Q: The target is a DUF7344 domain-containing protein from Haloferax: MAREMGGQETDAGGVFEALANPAQRELLFALADANPVDDETLDPAELLTSDGEVDIPERTQIGLYHVHLPKLDEFGFIRWDRENGQICTGDGWNDVAPVLDVIRENEERFPEGVL
The starting design is a 76-residue minibinder: RSFVEAALEKAEEMIEEDEDVDPDELQIYLVIAAAYIAANNENPEKALEFLEENLDEEMSAEEILEALEELEEEFQ
Where do they meet?

A: All structures and binding effects here are inferred by computation, not observed. The target offers a largely hydrophobic site. The binder's first helix lies against target Phe16, and its second covers target Leu19, Val99, Val102, Ile103 and Leu115. Its third helix and the following loop meet a target loop bearing Arg109, Phe110 and Pro111.

Q: With the start as the incumbent, should I worry about giving the binder phenylalanine in place of Tyr36, asparagine in place of Leu48 and lysine in place of Leu55?

A: Yes, predicted binding is far worse. Asn48 loses leucine's hold on target Asn106 and Arg109. Lys55 leaves target Phe110, Pro111 and Val114 for the like-charged Arg109, while Phe36 keeps tyrosine's partners. Making the leucines polar is the likely cost, though no change is isolated.

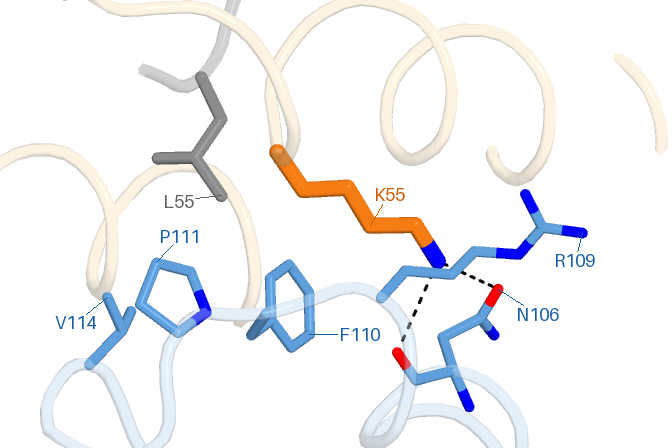
Lysine (orange) in place of Leu55 (gray), with target residues including Arg109, Phe110 and Pro111 in blue. Dashes in these pictures mark polar contacts in a single prediction; only those that persist from model to model count as bonds in the text.

Q: Would a mutant with arginine in place of Glu49, aspartate in place of Glu52 and tyrosine in place of Leu55 lose grip?

A: No, its predicted grip is about the same, so the incumbent stays. Asp52 preserves the salt bridge to target Arg109, which position 49 only grazes with either charge. Tyr55 keeps just target Pro111 from leucine's partners, suggesting some latitude there.

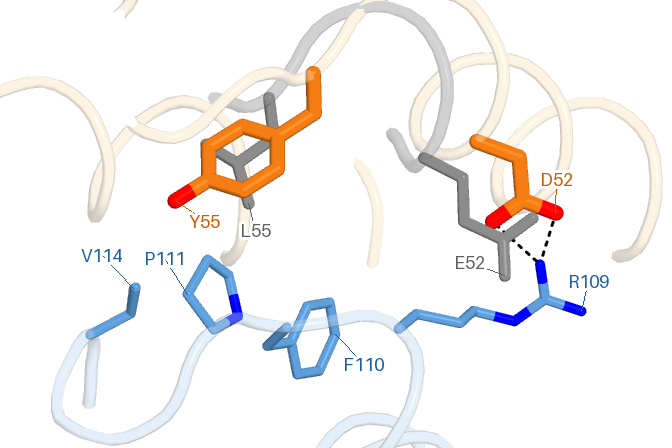
Tyrosine in place of Leu55 and aspartate in place of Glu52, with target Arg109, Phe110 and Pro111.

Q: What is your best estimate for tryptophan in place of Ala35?

A: It weakens binding, by this estimate. Ala35, in the second helix, sits against target Val102 and Ile103. Tryptophan trades Val102 for target Leu115, and binder Val31 and Leu55 lose target Phe110. The large ring probably crowds a close fit.

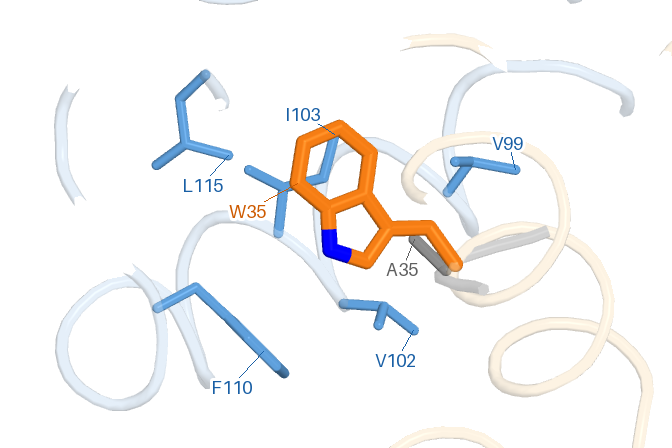
Tryptophan in place of Ala35, with target Val102, Ile103 and Leu115.

Q: Should I fear for binding with glutamine in place of Ala7 and proline in place of Glu57?

A: No, predicted binding is about level, and neither is kept. Gln7 still meets target Phe16, and Pro57 settles against target Pro111, which glutamate only brushes. Binder Ala11, Met14 and Ile32 gain target Phe16 as binder Phe3 loses it, so gains and losses may cancel.

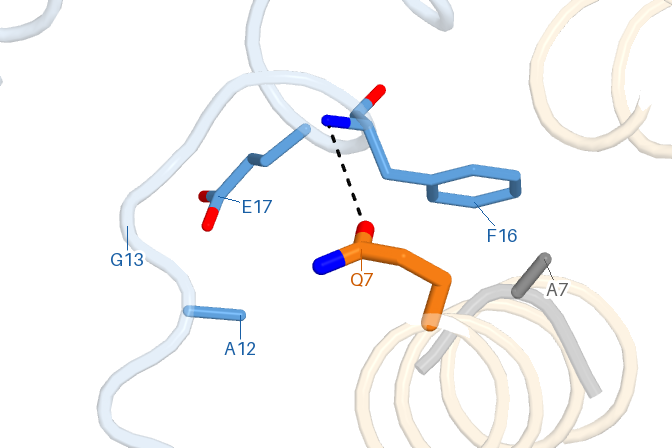
Glutamine in place of Ala7, with target Ala12, Gly13 and Phe16.

Q: Would histidine in place of Leu48 loosen the grip?

A: Yes, the modelled grip loosens. Histidine shifts from target Asn106 and Arg109 to Val102. Along the third helix, binder Glu45 loses its salt bridge and Leu51 loses target Phe110. Leucine seems to seat this helix better than a polar ring does.

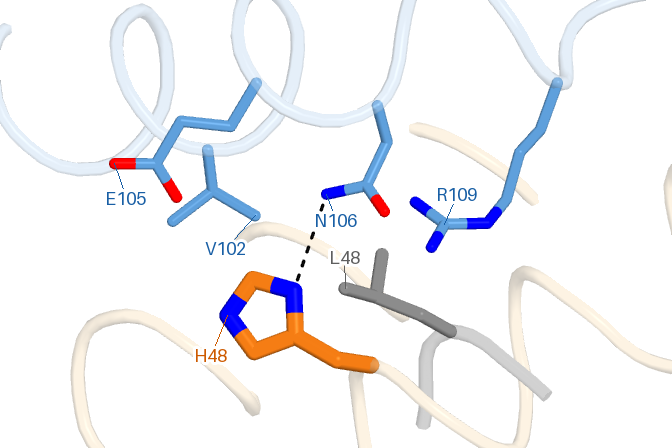
Histidine in place of Leu48, with target Val102, Asn106 and Arg109.

Q: Does tryptophan in place of Ala35, with methionine in place of Ala39, strengthen, weaken or preserve binding?

A: It weakens it greatly, by this estimate. No reliable bound arrangement emerges, so the new contacts are unknown. The alanines lie against target Pro98, Val99, Val102 and Ile103, and enlarging both plausibly holds the helix away.

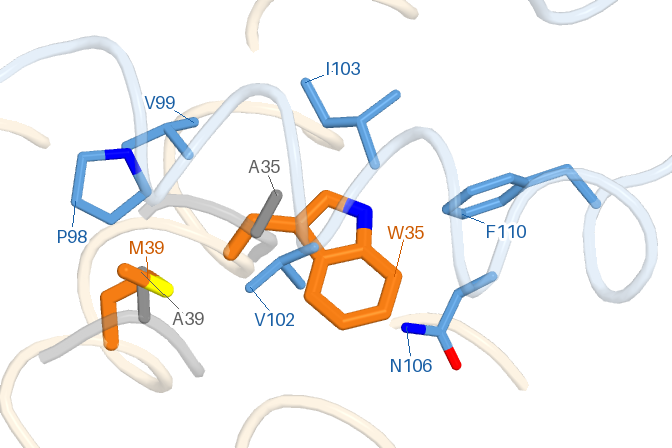
Tryptophan in place of Ala35 and methionine in place of Ala39, with target Pro98, Val99, Val102 and Ile103.

Q: Should I worry about arginine in place of Glu13, methionine in place of Gln27 and threonine in place of Leu51?

A: No, predicted binding improves, and this mutant becomes the incumbent. Met27 keeps target Val114 and adds Pro111, both nonpolar partners suited to methionine. Thr51 still meets target Phe110, and position 13 has no lasting contact either way. Met27 is a plausible contributor, but the changes share the credit.

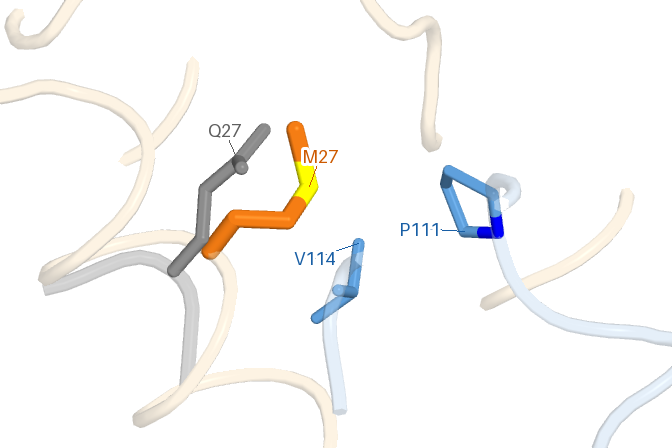
Methionine in place of Gln27, with target Pro111 and Val114.

Q: Would this incumbent lose grip with just glutamine in place of Ala7?

A: Yes, its predicted grip loosens. Position 7 still touches target Phe16, but binder Phe3 and Tyr36 lose target Val15. A longer, polar side chain may disturb the surrounding fit.

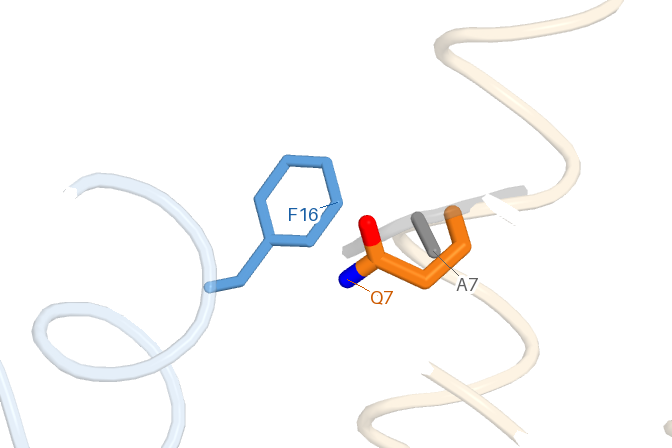
Glutamine in place of Ala7, with target Phe16.

Q: What is your estimate for glutamine in place of Ala7 plus leucine in place of Ile32?

A: Binding is predicted to weaken. Leu32 reaches beyond target Leu19 to Phe16, Ala20 and Leu115, yet binder Phe3 again loses target Val15. The wider contact does not rescue a design carrying Gln7, and leucine's own effect is unclear.

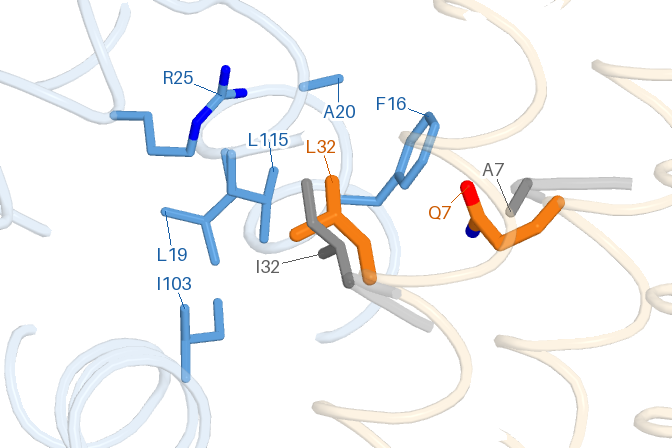
Leucine in place of Ile32 and glutamine in place of Ala7, with target Phe16, Leu19, Ala20 and Leu115.

Q: Might glutamine in place of Ala7, arginine in place of Ile28 and alanine in place of Glu57 harm binding?

A: Yes, it is predicted to worsen. Arg28 keeps target Val114 and Leu115 but brings positive charge near target Arg25. Ala57 gives up a hydrogen bond to the backbone of target Glu112. Repulsion may contribute, though Gln7, still on target Phe16, is unfavorable by itself.

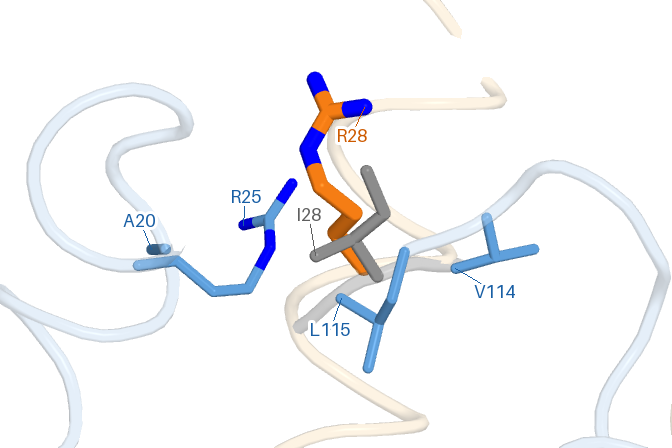
Arginine in place of Ile28, with target Arg25, Val114 and Leu115.

Q: Would the grip slip with tyrosine in place of Met27, aspartate in place of Glu45 and methionine in place of Leu55?

A: Yes, the computed grip is far looser. Tyr27 keeps methionine's partners, but the shorter Asp45 loses the salt bridge to target Arg109, and Met55 leaves target Pro111. Together these losses appear to weaken the hold on the target loop.

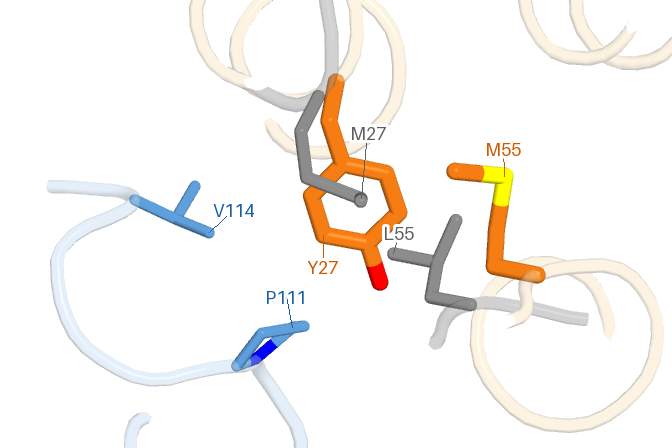
Tyrosine in place of Met27 and methionine in place of Leu55, with target Pro111 and Val114.

Q: What is your best estimate for histidine in place of Glu45 alone?

A: It weakens binding, by this estimate. Glutamate forms a salt bridge with target Arg109, which the mostly neutral histidine only skims. No other contact shifts, so the charge pair probably matters.

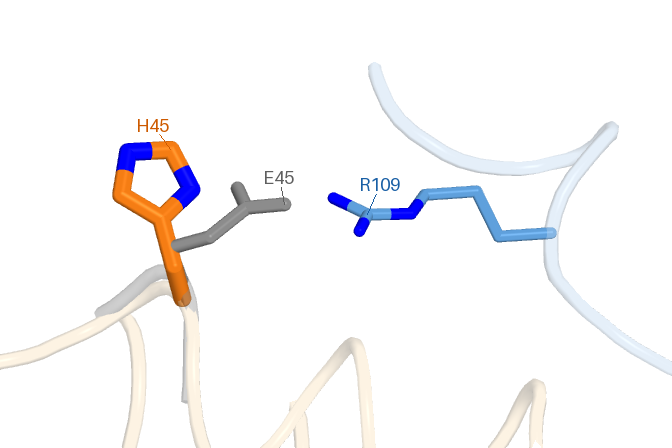
Histidine in place of Glu45, with target Arg109.

Q: Is lysine in place of Phe3 cause for worry?

A: Yes, binding is expected to worsen. The phenylalanine ring rests against target Ala12, Val15 and Phe16, whereas lysine hardly reaches that patch. A flexible, charged side chain seems poor cover for this hydrophobic surface.

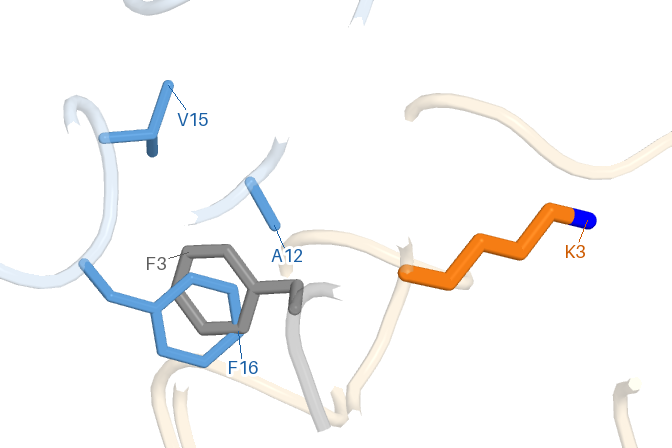
Lysine in place of Phe3, with target Ala12, Val15 and Phe16.

Q: Would a mutant with methionine in place of Ala6 and alanine in place of Glu57 lose grip?

A: No, its predicted grip tightens, and it becomes the incumbent. Met6 extends alanine's contact with target Phe16 to Ala12 and Gly13. Ala57 sacrifices the backbone hydrogen bond to target Glu112 but removes a like charge beside it. Added nonpolar contact, reduced repulsion or both could explain the gain.

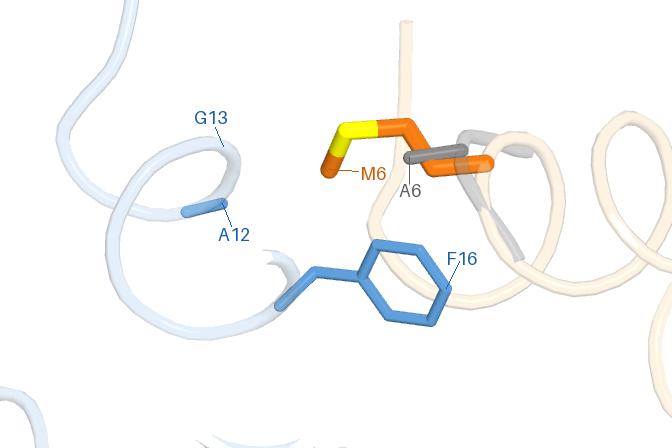
Methionine in place of Ala6, with target Ala12, Gly13 and Phe16.

Q: How do you estimate serine in place of Met6 with phenylalanine in place of Ala35?

A: Predicted binding is much weaker. Ser6 retains only a glancing touch on target Ala12. Phe35 adds target Phe110 and Leu115, but binder Met27, Ile28 and Val31 each lose contact with part of that loop. Lost coverage and crowding may both contribute.

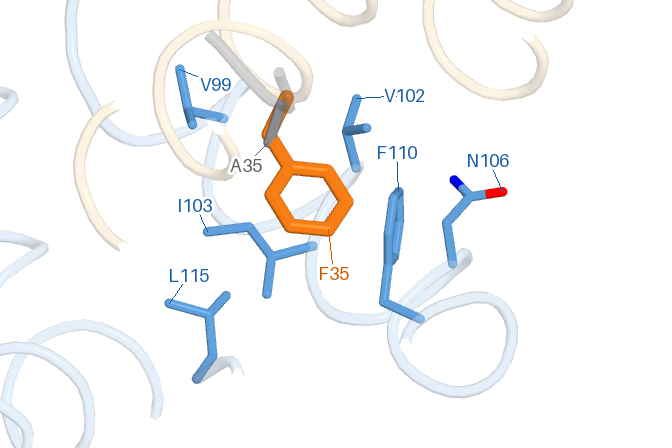
Phenylalanine in place of Ala35, with target Val102, Ile103, Phe110 and Leu115.

Q: Should I be uneasy about phenylalanine in place of Tyr29, valine in place of Ile32 and proline in place of Glu45?

A: Yes, modelled binding worsens. Phe29 keeps target Ala20 and Val32 keeps target Leu19, but Pro45 loses the salt bridge to target Arg109. Proline also suits helices poorly, making it the likeliest culprit.

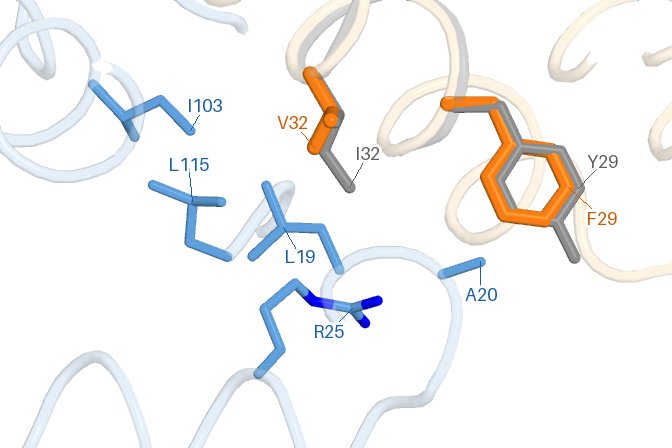
Valine in place of Ile32 and phenylalanine in place of Tyr29, with target Leu19 and Ala20.

Q: Would tyrosine in place of Phe3, leucine in place of Ile28 and isoleucine in place of Ala35 loosen the grip?

A: Yes, the predicted grip loosens greatly. Tyr3 loses target Val15 and Phe16, and Leu28 trades target Arg25 and Leu115 for Ala20. Ile35 adds target Phe110, but again puts bulk where space seems scarce. The blame cannot be divided.

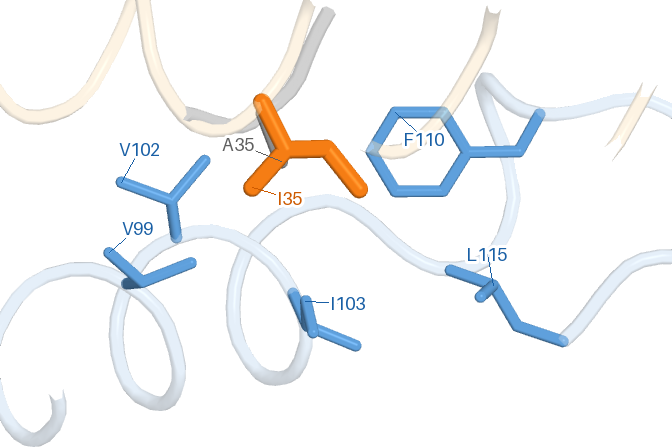
Isoleucine in place of Ala35, with target Val102, Ile103 and Phe110.

Q: Does glutamate in place of Tyr36, with lysine in place of Leu48, strengthen, weaken or preserve binding?

A: It weakens it sharply, by this estimate. Tyr36 covers target Ala12, Val15 and Val99, while glutamate merely grazes Val99. Lys48 loses target Asn106, Arg109 and Phe110. Charge probably suits neither spot, and Arg109 may repel the lysine.

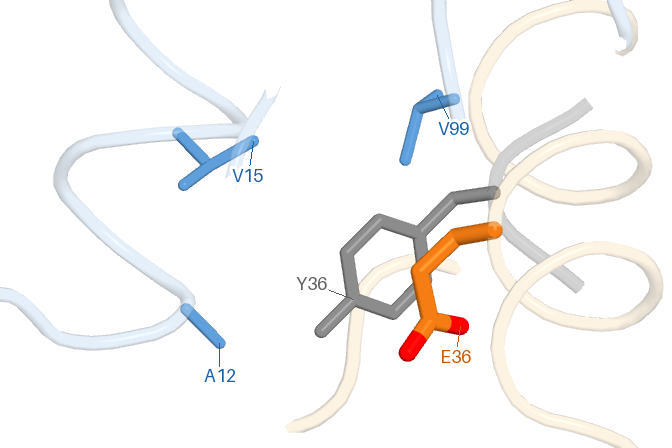
Glutamate in place of Tyr36, with target Ala12, Val15 and Val99.

Q: I'm worried valine in place of Ala7 might wreck binding. Should I be?

A: No, it is predicted to enhance binding and is kept. Valine stays against target Phe16, while binder Val31 gains target Leu115 and binder Ile32 gains target Ala20. Binder Tyr29 and Tyr36 lose some contact. A compact hydrophobic group seems to suit the Phe16 ring better than either tiny alanine or polar glutamine.

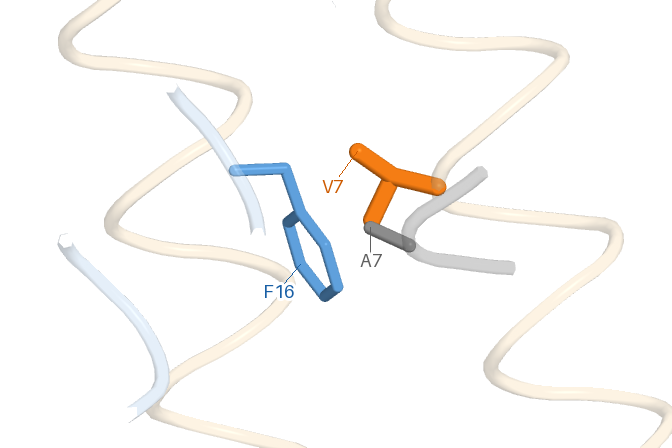
Valine in place of Ala7, with target Phe16.

Q: Which design is best overall?

A: That last mutant: RSFVEMVLEKAERMIEEDEDVDPDELMIYLVIAAAYIAANNENPEKALEFTEENLDAEMSAEEILEALEELEEEFQ
It carries Met6, Val7, Arg13, Met27, Thr51 and Ala57. Its predicted binding is far better than the start's, and its interface is modelled with confidence.

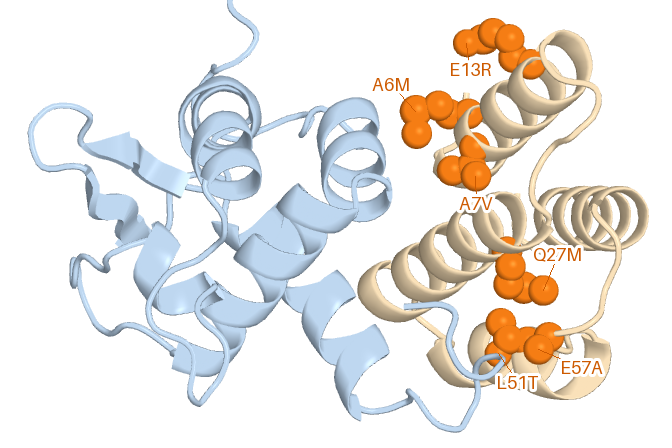
The final complex, with the target pale blue, the binder pale orange and side chains differing from the start as orange spheres.

Q: What does this target want from a binder?

A: The predictions favor hydrophobic cover around target Phe16, supplied by binder Phe3, Met6 and Val7. Along the second helix they favor nonpolar Met27, Ile28, Val31 and Ile32, an aromatic ring at 36, and small alanines at 35 and probably 39. At the target loop they favor Leu48, with Glu45 and an acidic residue at 52 pairing with target Arg109.

They disfavor bulk at binder position 35, lysine at 3, polar side chains at 48, loss of the Glu45 salt bridge and, in most settings, glutamine at 7. Charge at 28 or 36 also looks unfavorable, though that rests only on combined changes.